The target is ENP46_16745, a UPF0102 family protein from Chloroflexota, and the sequence used here may be just one domain of it. The binder is a 124-residue nanobody. Its site takes in exposed β-strand, the end of a helix and the adjoining loops.

Target sequence: MMDRRRLGTAGERLAARYLEGQGYRVLARNVRLPPWGEIDLVAERDGTLVLVEVRVRRGHAFGGALASIGPTKRTRMLRTALAYLATLGDAAPPARIDLVAVTLDRAGRPVHIIHITNAVEAE

Starting nanobody: QVQLQESGGGLVQAGESLRLSCAASGGTFSRYAMGWFRQAPGKEREFVASITPTGGAQYAMDFVKGRFTISRDNSKNTLYLQMNSLKPEDTAVYYCAARRAGYLSDREELYDYWGQGTQVTVSS

Numbering runs sequentially along each chain, with no antibody scheme. At the outset, the nanobody's CDR2 meets the helix end around target T87, while CDR3 lies along the strand at target L27 and reaches toward target L49, Y84 and L88. All substitutions are in the nanobody, and the starting design is the first lead. Every structure and effect on binding described here is computed, and none is measured.

## Candidate 1

T54H/A57S/S105E is predicted to weaken binding, and the model cannot place this variant reliably. In the current lead, binder T54 hydrogen-bonds to the backbone of target T87, binder S105 does the same at target L27, and binder A57 only grazes target R32. Bulkier side chains may disturb those short polar links, though the three effects cannot be separated.

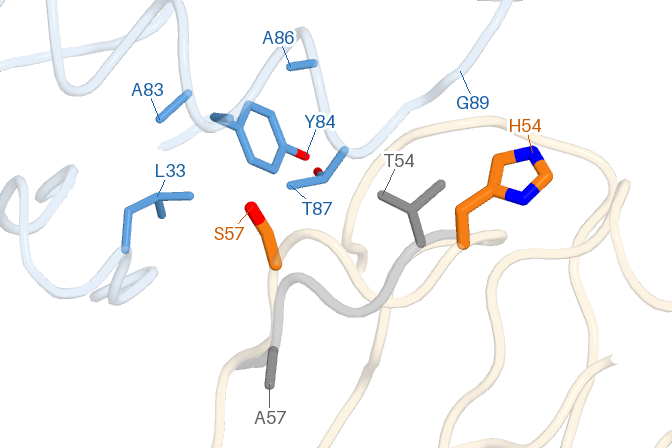
T54H and A57S, overlaid on the earlier pose near target Y84, A86 and T87, with old side chains gray, new ones orange and target residues blue. Only one of the repeated predictions is pictured each time, with dashes for its possible hydrogen bonds; some don't hold up in repeat predictions, and the text doesn't count them.

## Candidate 2

With A57I, predicted binding is weaker, and no dependable pose emerges. The CDR2 alanine makes only marginal contact with target R32, so lost contacts hardly explain this. A branched side chain might crowd the loop.

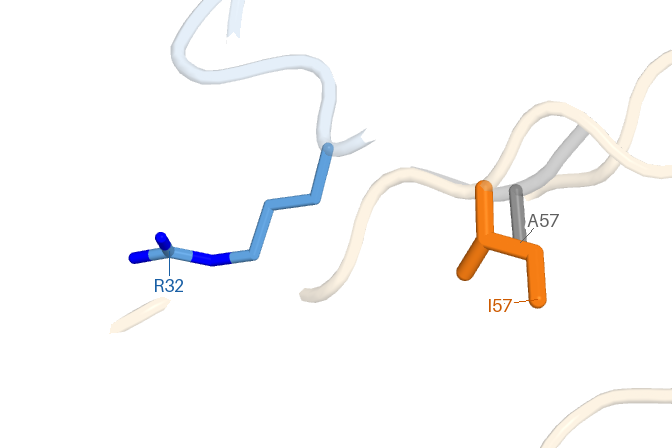
A57I beside target R32.

## Candidate 3

L110F is predicted to strengthen binding greatly. The CDR3 leucine rests on target R25 alone, whereas phenylalanine also reaches target L27, so the broad ring probably covers the strand's nonpolar surface better in this setting. Binder Y103 also gains packing against target E44 and Y84, while binder L104 loses touch with target V31. This candidate becomes the current lead.

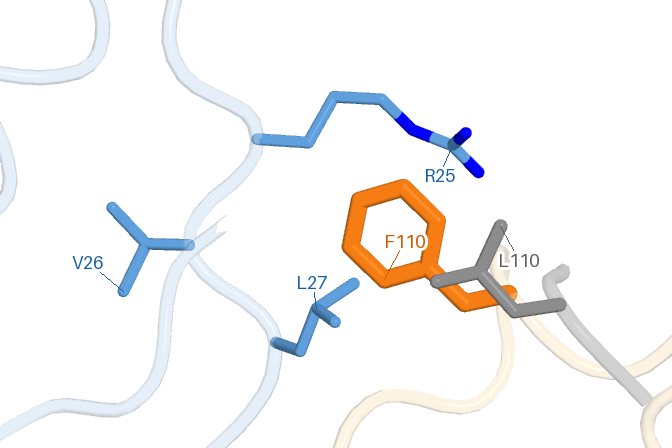
L110F with target R25, V26 and L27.

## Candidate 4

Y103N is predicted to be harmless, with binding about the same. The CDR3 tyrosine contacts target L27, E44, L49, Y84, L88 and P93 and hydrogen-bonds to that glutamate. Asparagine keeps only the packing on target L49 and L88. Evidently the ring's many contacts overstate its worth. With nothing gained, the lead stays as it is.

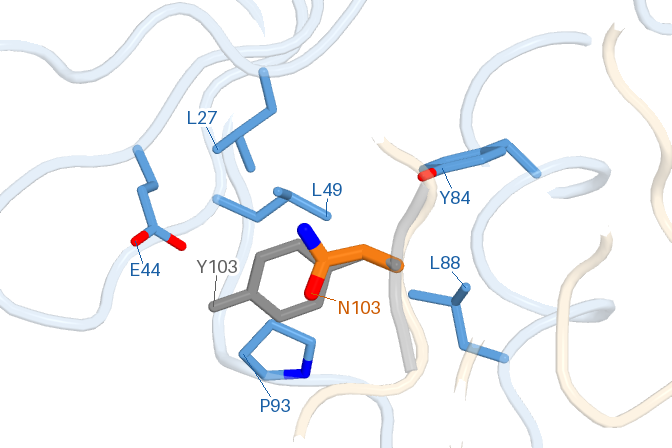
Y103N among target L27, E44, L49, Y84, L88 and P93.

## Candidate 5

G56A/Y103L/S105G is expected to hurt badly, and its placement is uncertain. Since position 103 has just tolerated a smaller residue, suspicion leans toward the other substitutions. Glycine at 105 removes the hydroxyl that can bond to the target L27 backbone, and alanine at 56 may strain CDR2 where it skirts target T87.

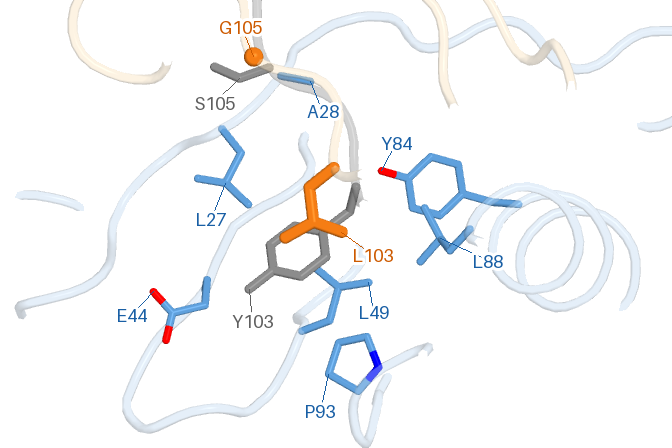
Y103L and S105G near target L27, A28, L49 and L88.

## Candidate 6

Predicted binding is much weaker for T52K/T54S/R107T, again without a trustworthy pose. In the current lead, both CDR2 threonines hydrogen-bond to target T87 and lean against it. At the other end of the site, binder R107 forms a salt bridge with target E20 and bonds to the target V26 backbone. Threonine has neither the charge nor the reach of arginine, so both ends may suffer together.

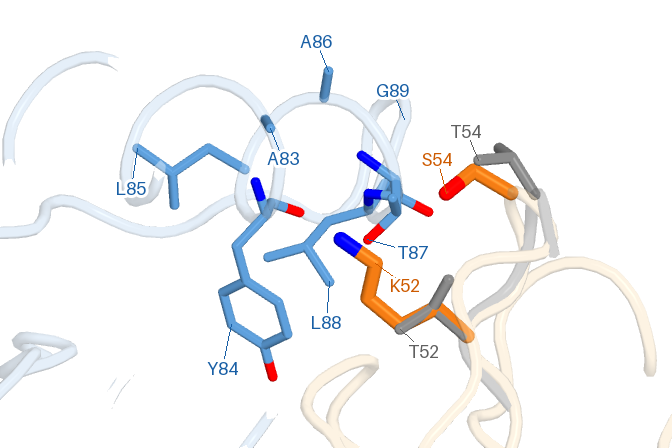
T52K and T54S, superimposed on the earlier pose by target A86, T87 and L88.

## Candidate 7

T54N/Q58Y/R107F is predicted to be very harmful. In CDR2, N54 keeps the main-chain bond to target T87 but moves its other hydrogen bond to the target A86 backbone. Binder Y58 preserves the bond to the target R29 backbone and adds contact with target N30 and V31.

Binder F107 lies against target V26, L27 and R29 but gives up the salt bridge to target E20 and the bond to target V26. Binder D106 also loses its bond to target R29. The added packing seems a poor trade for these polar links.

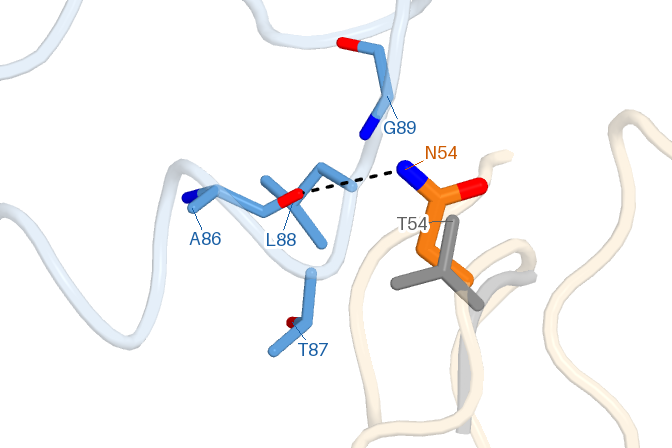
T54N at target A86, T87, L88 and G89.

## Candidate 8

For R31Q/G102T/R107F, predicted binding is far weaker. CDR1 position 31 stays at the fringe of target A91, and binder T102 settles against target L88. Binder F107 again replaces the arginine's polar bonds with packing, and binder Y103 comes away from target E44. The recurring loss of R107 makes it a likely cause, though it is not isolated.

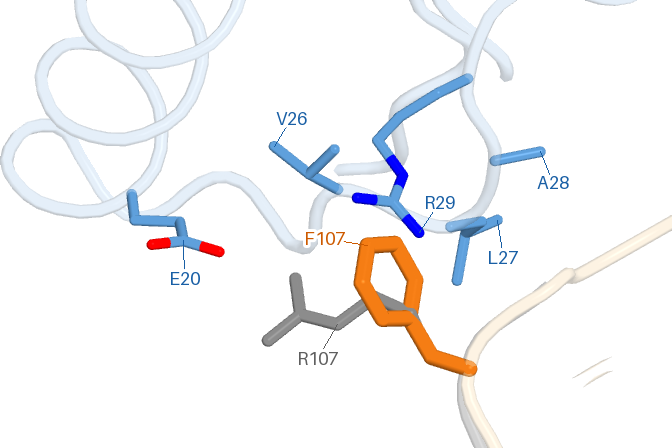
R107F with target E20 and the stretch from V26 to R29.

## Candidate 9

G102L/D106E/F110L is predicted to weaken binding sharply, leaving no credible pose. It reverses the helpful L110F and puts bulk where a glycine passes close to target L88 and A91. It also lengthens binder D106, which pairs main chain to main chain with target L27, sits against target A28 and bonds to the target R29 backbone. Glutamate keeps the charge but may overshoot that last bond.

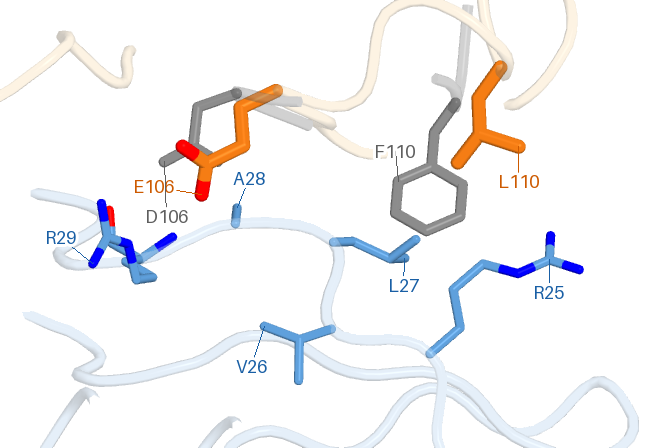
D106E and F110L alongside target R25 through R29.

## Candidate 10

Y103P/E109T/F110A is predicted to strengthen binding. Binder P103 retains the nonpolar contacts with target L49, L88 and P93 but loses the tyrosine's others, including the bond to target E44. Binder T109 brushes target R25, where the glutamate had no lasting contact, and binder A110 only skims target R25 and L27.

Meanwhile, binder R99 gains packing on target L27 and a salt bridge with target E44. Removing the rings may make room for this arginine, which would explain why the phenylalanine is now dispensable. Binder R31 also gains contact with target A91, while binder R107 loses its bond to target V26. No single substitution can take the credit, and all three pass into the new lead.

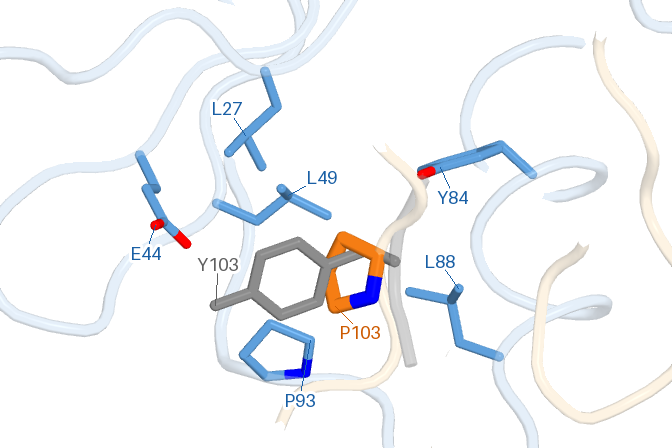
Y103P amid target L27, E44, L49, Y84, L88 and P93.

## Candidate 11

T52N/T54V/G102A is expected to hurt considerably. Binder N52 holds on to the target T87 backbone but loses the threonine's other bond and its packing. Binder V54, shaped like threonine but lacking the hydroxyl, loses its hold on target T87 and touches target L88 instead.

Binder A102 meets target A91, binder P103 reaches target L27 and binder R107 regains its bond to target V26. However, binder R31 parts from target D90 and A91, and binder L104 loses its bond to target Y84. A looser grip on the helix end is the plausible cost.

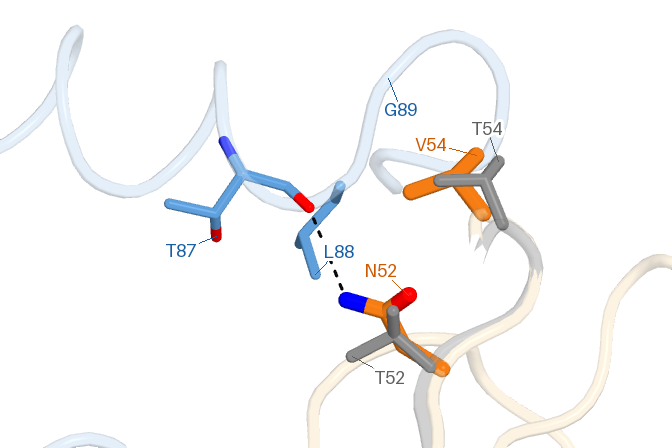
T54V and T52N near target T87, L88 and G89, with the old binder laid onto the new pose.

## Candidate 12

D106F makes predicted binding much weaker. The main-chain pairing with target L27 survives and the ring spreads over target V26 to R29, but the bond to the target R29 backbone disappears and the nanobody shifts. Binder A57, Q58 and D62 find new partners in target R32, A28 and R13, respectively. In exchange, binder T54 loses its main-chain bond to target T87, and binder R31 leaves target D90 and A91. The small aspartate appears to help set the whole binding orientation.

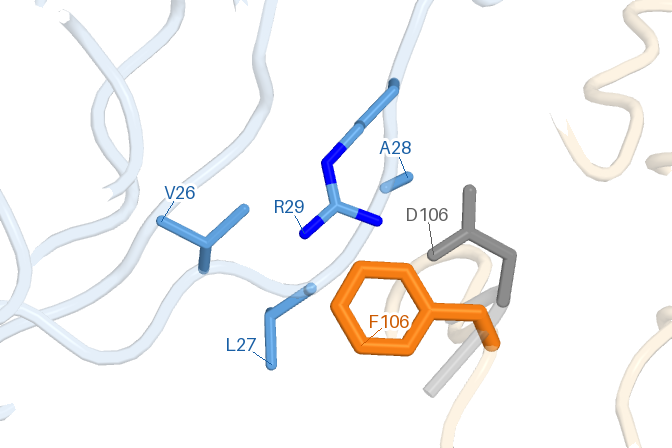
D106F against target V26, L27, A28 and R29.

## Candidate 13

T54V/G56D/D106N is predicted to be strongly harmful, and the model finds no settled pose. It removes the CDR2 hydroxyl facing target T87, adds a charge nearby and neutralizes the aspartate beside target R29. Any of these could contribute.

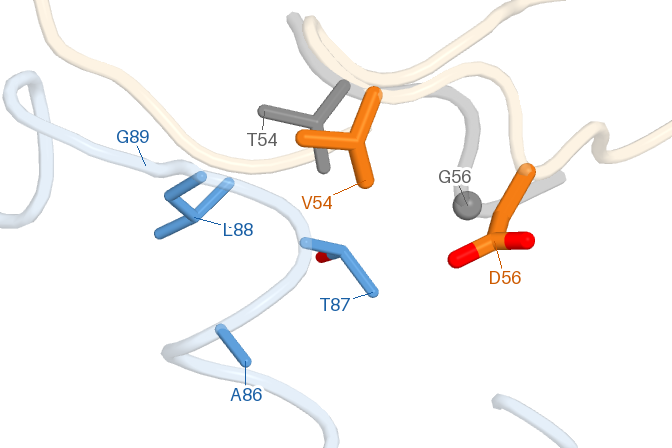
T54V and G56D near target A86, T87, L88 and G89.

## Candidate 14

With R99K, predicted binding is far weaker, and the pose is unreliable. In the current lead, this CDR3 arginine rests on target L27 and pairs with target E44, despite the like charge of target R25 nearby. Lysine is also positive, so charge alone seems insufficient. Arginine's reach and flat guanidinium group probably let it make both contacts at once.

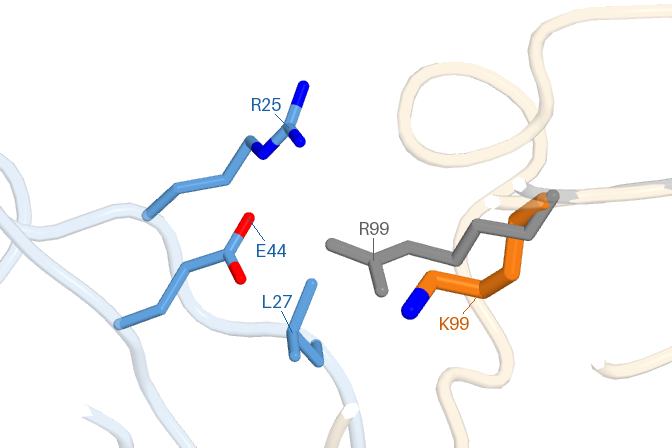
R99K, overlaid on the earlier pose with target R25, L27 and E44.

## Candidate 15

R99G/G102L/P103Y is predicted to weaken binding severely, with no convincing placement. Glycine cannot supply the salt bridge to target E44, leucine may crowd target L88 and A91, and tyrosine replaces the compact proline by target L49 and P93. Given the lysine result, losing binder R99 could be enough by itself.

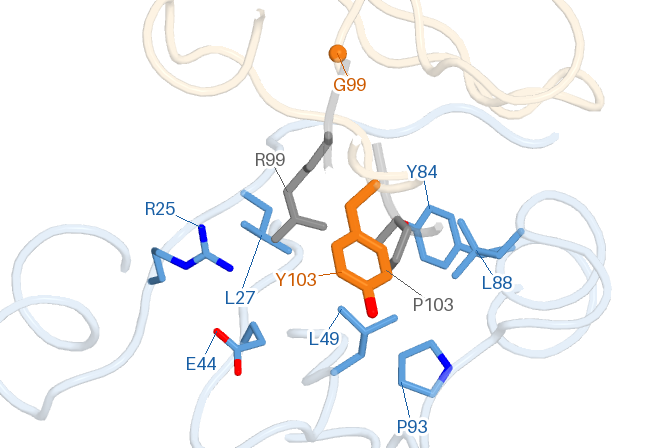
P103Y and R99G around target L27, E44, L49 and L88.

## What the predictions favor

Candidate 10 is the best design overall. It differs from the start by Y103P/E109T/L110A, and its predicted binding is much stronger, with a confidently modelled interface.

Final nanobody: QVQLQESGGGLVQAGESLRLSCAASGGTFSRYAMGWFRQAPGKEREFVASITPTGGAQYAMDFVKGRFTISRDNSKNTLYLQMNSLKPEDTAVYYCAARRAGPLSDRETAYDYWGQGTQVTVSS

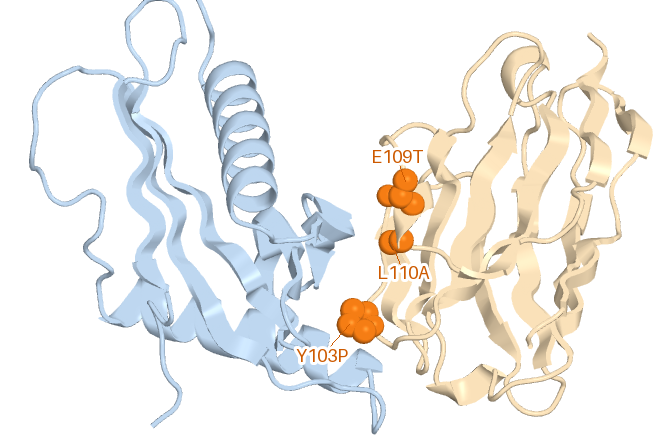
The final complex, with the target pale blue, the binder pale orange and side chains that differ from the start as orange spheres.

The predictions favor small polar side chains facing the target's exposed backbone: binder T52 and T54 at target T87, and binder S105 and D106 along target L27 to R29. They also favor arginines at binder 99 and 107, paired with target E44 and E20. The evidence is most direct for binder D106 and R99, since the others change only in combinations.

The nonpolar patch around target L49, L88 and P93 needs only a compact residue at binder 103, with binder L104 against target Y84. Phenylalanine at binder 110 is expected to help in the starting background, but alanine serves alongside P103 and T109. The things to avoid are isoleucine at binder 57, lysine at 99, aromatic rings that displace polar bonds at 106 or 107 and, more tentatively, replacing the glycines at 56 and 102.